# Mutating a minibinder against a DUF4265 protein

The target was a DUF4265 domain-containing protein from Micromonosporaceae, possibly one domain of a longer chain. Its binding site spanned loops, strands and a helical stretch, mixing aromatic and charged side chains.

Target sequence: MHYVHVEAVRWIDEDWPGWVEVHLNEADGTVVSLIDKVPVFDDADRLAPGVEFPVGLEFPCDVLEWARDQVGNRLAVIRLHFSVEDENGRTIFTVGASTLTSRP

Starting 93-residue minibinder: DKAEEIGEVIIEMAKSTDKKENKELEDRLFELMEEEFPDKLEAATQIMKIIFKLLKGDISDKEFEKLLSILKELLDGADASILIEALKEVKKQ

Co-folded model of the target and the binder:
Amino acid sequence: MHYVHVEAVRWIDEDWPGWVEVHLNEADGTVVSLIDKVPVFDDADRLAPGVEFPVGLEFPCDVLEWARDQVGNRLAVIRLHFSVEDENGRTIFTVGASTLTSRP
Amino acid sequence: DKAEEIGEVIIEMAKSTDKKENKELEDRLFELMEEEFPDKLEAATQIMKIIFKLLKGDISDKEFEKLLSILKELLDGADASILIEALKEVKKQ
């Protein structure tokens, strides 16, 4: 299972179940805004009331393709799990391979 | 009784490959959880976090047993059994 590093940056709504804005950094420097319910993002219990932002999170994704940029840096084209999407409905992003981890 | 519907929604989420259907089921699940546990929303949050780990296949046996223990504490035996059987079916997949 692959996970991409993302950062929760603010509360959108603190009423249950909680809504947060999460940032994903694309390889080209684009900062992607993802807004969804806290339990979708926070399986590790890092988002409690009063937490100081930003909060690092690891979010599950599928790697669709491995690639390299023009200078040889490793990239991955990923699809986010749980239908998490940006403001335009995108669920597929290009990230630096260094932002990914694998778990058994 | 909400326990049966909660179980059915979780099973459907585990089966579905349709993005829009899964998001609608997810939204419905949050509604049902709020209705079932209106005075215990902190526990509902814990339950939802563990359910998402179950759905992505990233749940340990210890975490699964924790989920079952929480449900047995919060629900009467019949309701707990209904939901536990649904969760075991999902884990088996």

The binder's second helix faced the target's Asp36, Lys37 and Ser83. Its third helix crossed the target's Pro39, Val40 and Phe82 and an acidic loop bearing Asp42, Asp43 and Asp45. Both helices touched the target's Trp16.

Each step mutated the best design so far. All structures and effects on binding were computed predictions about the interface, and none was measured.

## Step 1: Met33Arg and Leu41Gln

With Met33Arg and Leu41Gln, the design was expected to be a much weaker binder than the start. Leu41, in the third helix, had packed against the target's Trp16 and hydrogen-bonded to it through the backbone, while Met33, in the second, grazed it. The variant could not be placed reliably, so poorer packing by the polar replacements is only a possible cause.

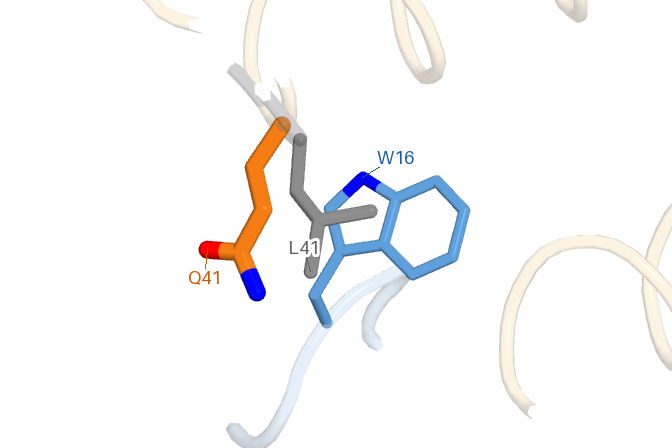
Leu41Gln beside the target's Trp16, with the old side chain gray, the new one orange and the target blue. Here and below, any dashes link polar atoms that lie close in one sampled model; the discussion ignores those that don't recur across predictions.

## Step 2: Lys19Glu and Lys49Gln

Lys19Glu and Lys49Gln were expected to make a stronger binder, and both were kept. Glu19 retained a backbone hydrogen bond to the target's Ser83 but lost the lysine's packing and its salt bridge to Glu85. Gln49 stayed against the target's Pro39, replacing salt bridges with hydrogen bonds to the Asp42 backbone and to Asp45. The binder's Asp58 also lost a like-charge encounter with the target's Asp43. A neutral amide may suit the acidic loop, though neither mutation was tested alone.

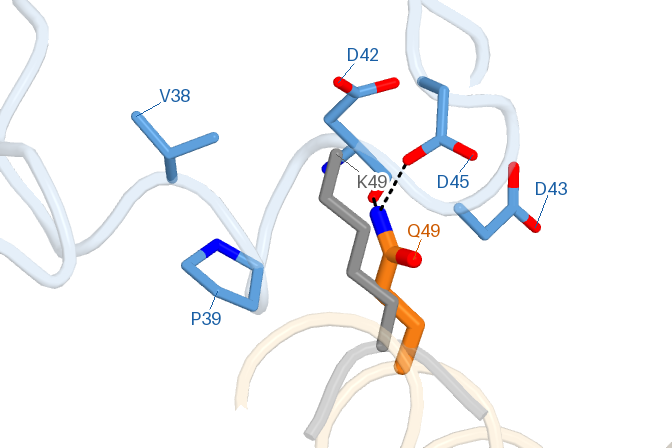
Lys49Gln with the target's Pro39, Asp42, Asp43 and Asp45.

## Step 3: Lys23Glu, Lys53Asn and Lys56Gln

A much weaker binder was expected from Lys23Glu, Lys53Asn and Lys56Gln. Lys23 had formed a salt bridge with the target's Asp36, while Lys53 touched its Asp43 and Lys56 paired with that same aspartate. No dependable complex emerged. Putting glutamate beside Asp36 may have turned attraction into repulsion.

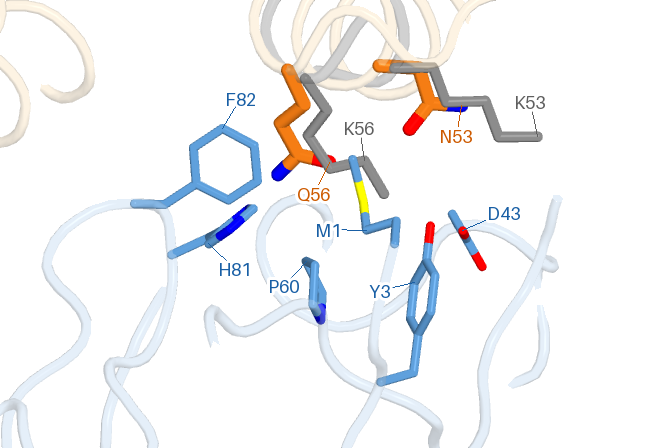
Lys56Gln and Lys53Asn, overlaid on the earlier pose, near the target's Tyr3, Asp43 and Phe82.

## Step 4: Lys23Tyr and Asp58Trp

The variant carrying Lys23Tyr and Asp58Trp was expected to be a far weaker binder. Tyr23 lost the lysine's bonds to the target's Asp36 and Phe82 backbone. Trp58, in a binder loop, exchanged a hydrogen bond to the target's Tyr3 for packing against Met1, Pro60, His81 and Phe82. The binder's Glu19 and Lys56 also lost polar contacts, and the added packing apparently could not compensate.

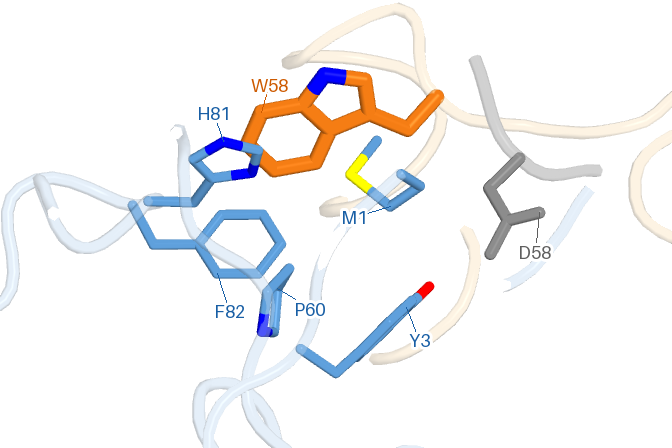
Asp58Trp among the target's Met1, Tyr3, Pro60, His81 and Phe82.

## Step 5: Phe30Arg and Phe52His

Phe30Arg with Phe52His gave a design expected to bind much more weakly. Phe30 had rested against the target's Trp16, Pro17, Lys37 and Pro39, and Phe52 against its Pro39, Val40 and Phe82. The new contacts were uncertain, but charged or polar groups would plausibly pay a cost for shedding water on this largely nonpolar surface.

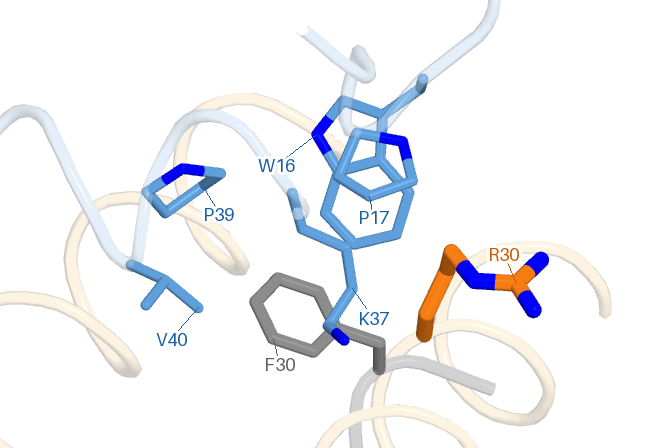
Phe30Arg, overlaid on the earlier pose, with the target's Trp16, Pro17, Lys37 and Pro39.

## Step 6: Lys23Gln and Lys53Arg

Combining Lys23Gln and Lys53Arg was expected to yield a much weaker binder. Arg53 stayed against the target's Asp43 and added a hydrogen bond to its backbone, whereas Gln23 only brushed the target's Asp36 and Lys37. Position 23 is the likelier cause, since glutamine lacks the charge for a salt bridge.

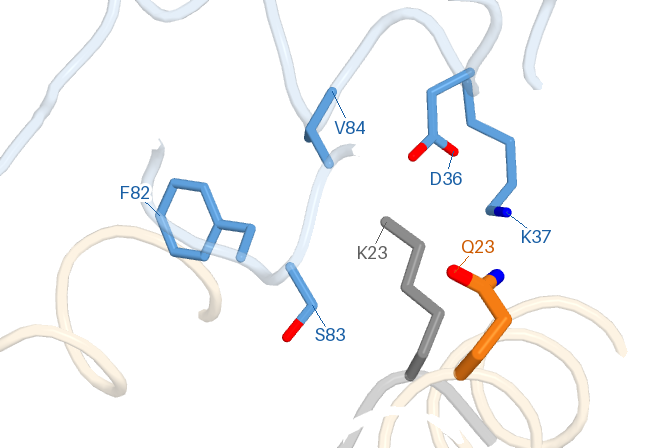
Lys23Gln near the target's Asp36, Lys37, Phe82 and Ser83.

## Step 7: Lys23Tyr, Lys53Arg and Lys56Phe

After Lys23Tyr, Lys53Arg and Lys56Phe, the expectation was a far weaker binder. The mutations removed the lysines that had paired with the target's Asp36 and Asp43, and the modelled arrangement was too uncertain to interpret. The loss of the binder's Lys23 was a suggestive link to steps 3, 4 and 6.

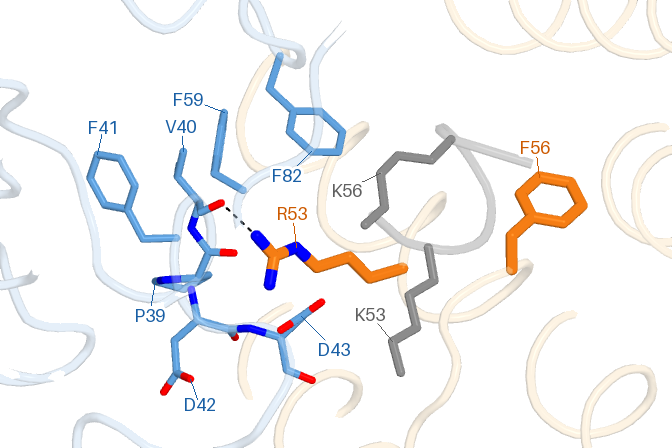
Lys53Arg and Lys56Phe with the target's Pro39, Val40, Asp43 and Phe82.

## Step 8: Phe52Leu and Lys56Val

With Phe52Leu and Lys56Val, the design was expected to be a stronger binder and became the best design so far. Leu52 preserved packing against the target's Pro39, Val40 and Phe82. Val56 gave up bonds to the target's Tyr3 and Asp43 but kept touching Met1, Pro60 and Phe82, and added His81. The binder's Phe30 also reached the target's Val40. A compact nonpolar residue may suit position 56, although the credit belongs to the pair.

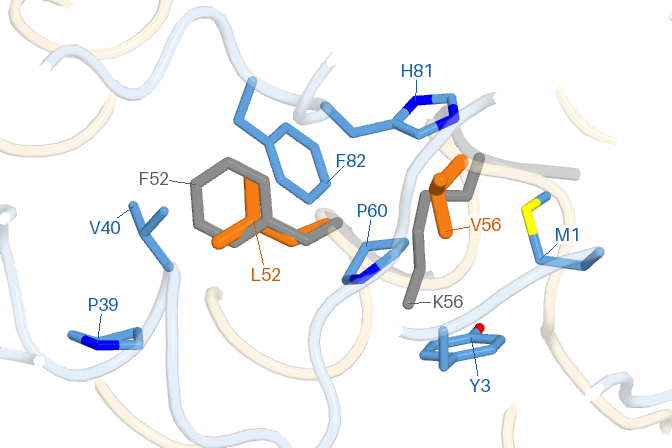
Lys56Val and Phe52Leu with the target's Met1, Pro39, Val40, Pro60 and Phe82.

## Step 9: Asn22Ile, Glu26Lys and Leu41Lys

Asn22Ile, Glu26Lys and Leu41Lys together were expected to produce a much weaker binder. Ile22 gained contact with the target's Phe82, and Lys41 kept leucine's contacts with its Trp16. Lys26 lost glutamate's salt bridge to the target's Lys37 and took over Asp36 and the Phe82 backbone from the binder's Lys23. Competition between the two binder lysines may have contributed.

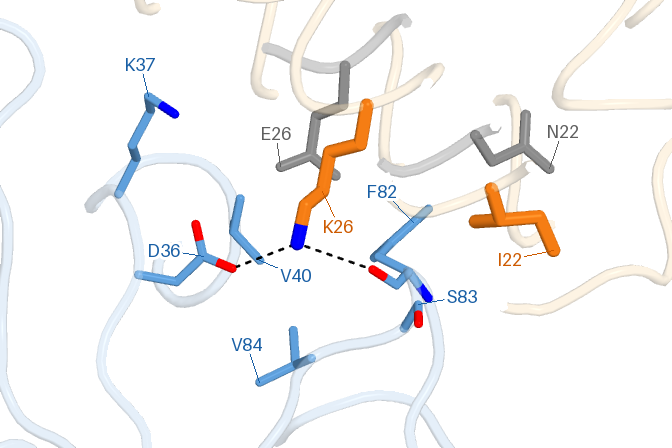
Glu26Lys and Asn22Ile near the target's Asp36, Lys37 and Phe82.

## Step 10: Glu26Lys and Met48Leu

Expected binding was about unchanged by Glu26Lys and Met48Leu, and neither was kept. Lys26 again took the target's Asp36, but the binder's Lys23 now found a partner in the target's Glu85. In the third helix, Leu48 packed against the target's Trp16, whereas methionine had skimmed Pro39. These gains may have offset the losses, so displacing Lys23 does not alone explain step 9.

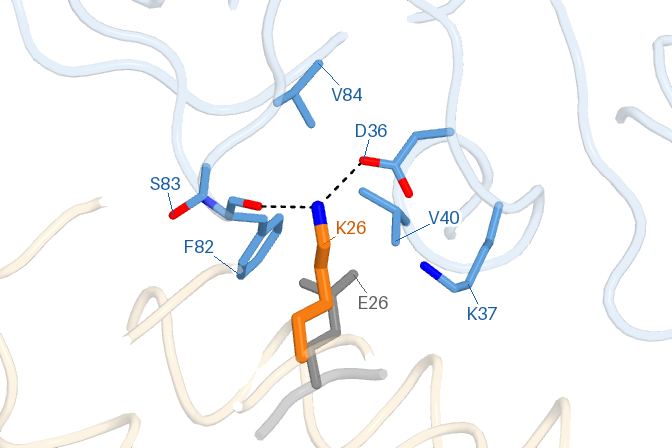
Glu26Lys with the target's Asp36, Lys37, Phe82 and Ser83.

## Step 11: Glu26Lys and Leu41Lys

Paired with Leu41Lys, Glu26Lys was expected to give a weaker binder. Lys41 maintained the contacts with the target's Trp16. Lys26 displaced the binder's Lys23 from the target's Asp36, and this time Lys23 gained no replacement salt bridge. That could explain the difference from step 10, but the accompanying mutation differed too.

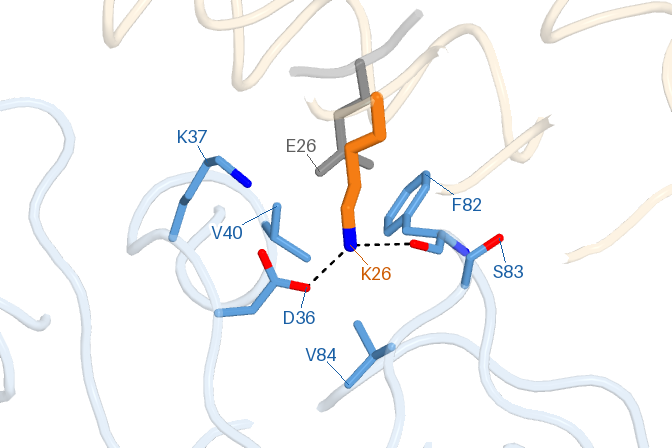
Glu26Lys beside the target's Asp36, Lys37 and Phe82.

## Step 12: Leu41Lys, Leu52Phe and Leu83Ile

A stronger binder was expected from Leu41Lys, Leu52Phe and Leu83Ile, and all three were carried forward. Lys41 lay against the target's Trp16 without the former backbone hydrogen bond. The restored Phe52 touched the same residues as leucine, and Ile83, in the binder's fifth helix, had no lasting target contact.

Nearby, the binder's Met33 and Leu55 gained packing against the target's Trp16 and Phe82 respectively, and Lys53 formed a salt bridge with the target's Asp43. The binder's Gln49 and Val56 lost some packing. The benefit may have come from this broader resettling.

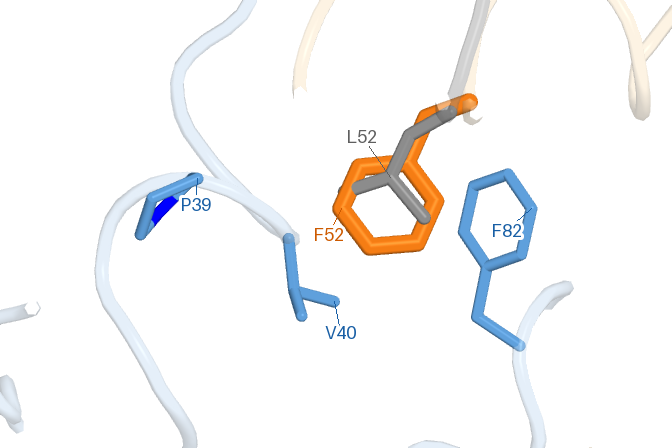
Leu52Phe against the target's Pro39, Val40 and Phe82.

## Step 13: Lys23Tyr, Met33Gly and Lys53Asp

Lys23Tyr, Met33Gly and Lys53Asp left a design expected to be a far weaker binder. The original residues had supplied salt bridges to the target's Asp36 and Asp43 and packing against its Trp16. No trustworthy placement was found. Glycine may have loosened the second helix, and Asp53 may have repelled the target's acidic loop.

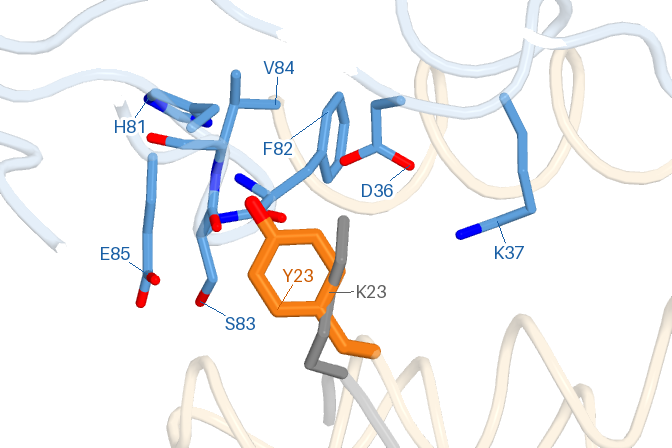
Lys23Tyr, overlaid on the earlier pose, near the target's Asp36, Lys37 and Phe82.

## Step 14: Lys23Ser, Glu34Val and Val56Glu

Much weaker binding was expected with Lys23Ser, Glu34Val and Val56Glu. Glu34 had touched the target's Trp16, and Val56 its Met1, Pro60 and Phe82. The variant's position remained unresolved. Serine could not replace the salt bridge to the target's Asp36, and Glu56 may have been unwelcome on a nonpolar patch near its Asp43.

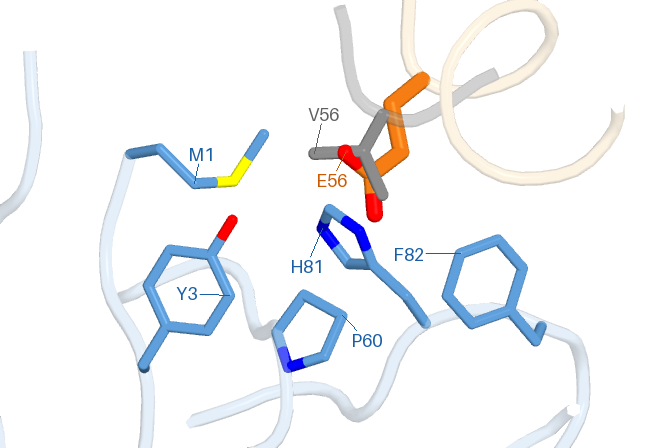
Val56Glu with the target's Met1, Tyr3, Pro60 and Phe82.

## Step 15: Asn22Ile and Met33Phe

The design with Asn22Ile and Met33Phe was expected to be a much weaker binder. Position 22 made no persistent target contact before or after, and Phe33 packed against the target's Trp16 as methionine had. Only small packing changes appeared elsewhere, so the contacts do not explain the large decline.

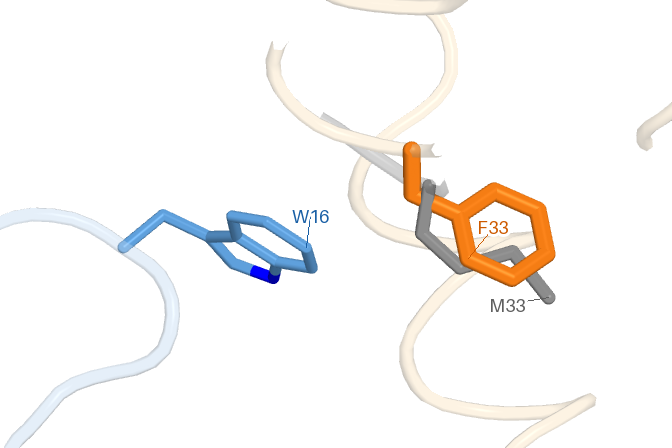
Met33Phe beside the target's Trp16.

## Step 16: Glu26Ala, Phe30Ile and Leu55Tyr

Glu26Ala, Phe30Ile and Leu55Tyr were expected to make the binder far weaker. Ala26 lost the salt bridge and packing with the target's Lys37. Ile30 still touched the target's Trp16, Pro17 and Lys37 but no longer reached Pro39, while Tyr55 stayed against its Phe82. Shrinking two side chains on the second helix plausibly cost both charge pairing and surface coverage.

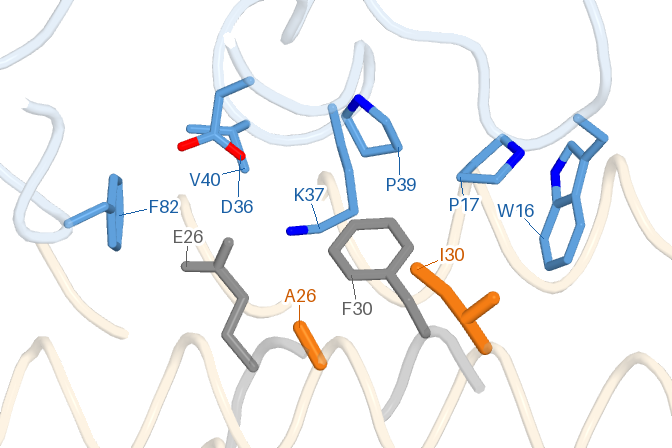
Phe30Ile and Glu26Ala with the target's Trp16, Pro17, Lys37 and Pro39.

## Step 17: Lys41Leu and Glu65Asp

A weaker binder was expected when Lys41Leu was combined with Glu65Asp. Leu41 recovered its backbone hydrogen bond to the target's Trp16, but the binder's Met33 lost its packing there and Lys53 lost its salt bridge. Position 65, in the binder's fourth helix, stayed out of steady contact. This partial reversal of step 12 suggests that Lys41 helped in this background, though an effect of Asp65 cannot be excluded.

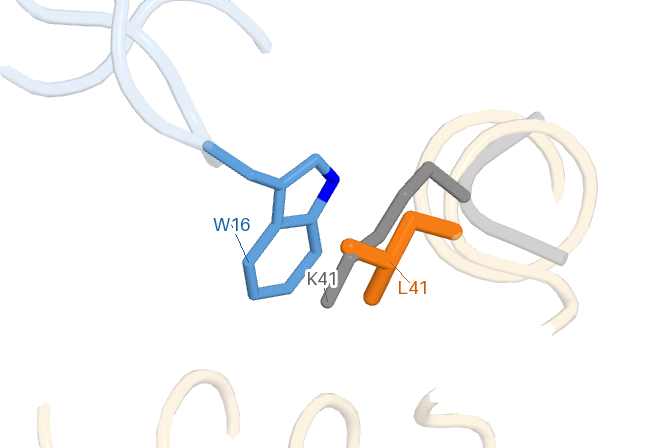
Lys41Leu beside the target's Trp16.

## Step 18: Lys41Ile and Thr45Phe

With Lys41Ile and Thr45Phe, the design was expected to be a much weaker binder. Lys41 had packed against the target's Trp16, and Thr45 had hydrogen-bonded to it. Both replacements instead met the target's Trp66, with Phe45 also touching Ala97, indicating a different pose. A bulky ring without threonine's hydroxyl may not have fitted the original arrangement.

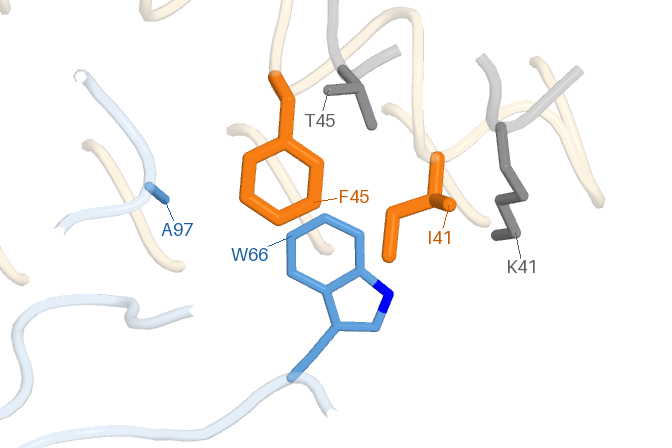
Thr45Phe and Lys41Ile near the target's Trp66 and Ala97, with the old binder overlaid on the new pose.

## What the target wants from a binder

The best design overall came from step 12 and was expected to be a much stronger binder than the start. It carried Lys19Glu, Leu41Lys, Lys49Gln, Lys56Val and Leu83Ile.

Final sequence: DKAEEIGEVIIEMAKSTDEKENKELEDRLFELMEEEFPDKKEAATQIMQIIFKLLVGDISDKEFEKLLSILKELLDGADASIIIEALKEVKKQ

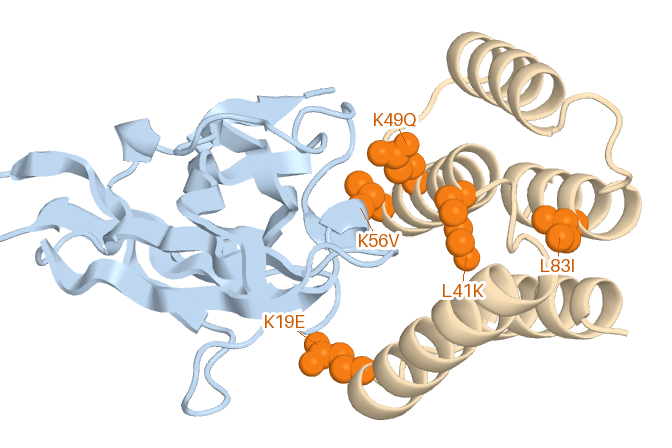
The whole final complex, with the target pale blue, the binder pale orange and side chains that differ from the start as orange spheres.

The predictions favored a nonpolar center on the binder: phenylalanine at 30, phenylalanine or leucine at 52, and Leu55 and Val56 beside the target's Phe82. Around the target's Trp16, they favored the binder's Met33, Lys41 and small, hydrogen-bonding Thr45.

Flanking that center, they favored specific polar pairings. The binder's Lys23 engaged the target's Asp36 and Phe82 backbone, and every variant that replaced it was expected to bind far more weakly. The binder's acidic Glu26 and Asp27 matched the target's Lys37, while neutral Gln49 and positive Lys53 met the target's acidic loop.

Because mutations always came in groups, these preferences remain inferences. On that footing, the predictions argued against removing the binder's positive charge at 23, setting a competing lysine at 26, making 30 and 52 polar, placing acids at 53 or 56, or adding aromatic bulk at 33 or 45.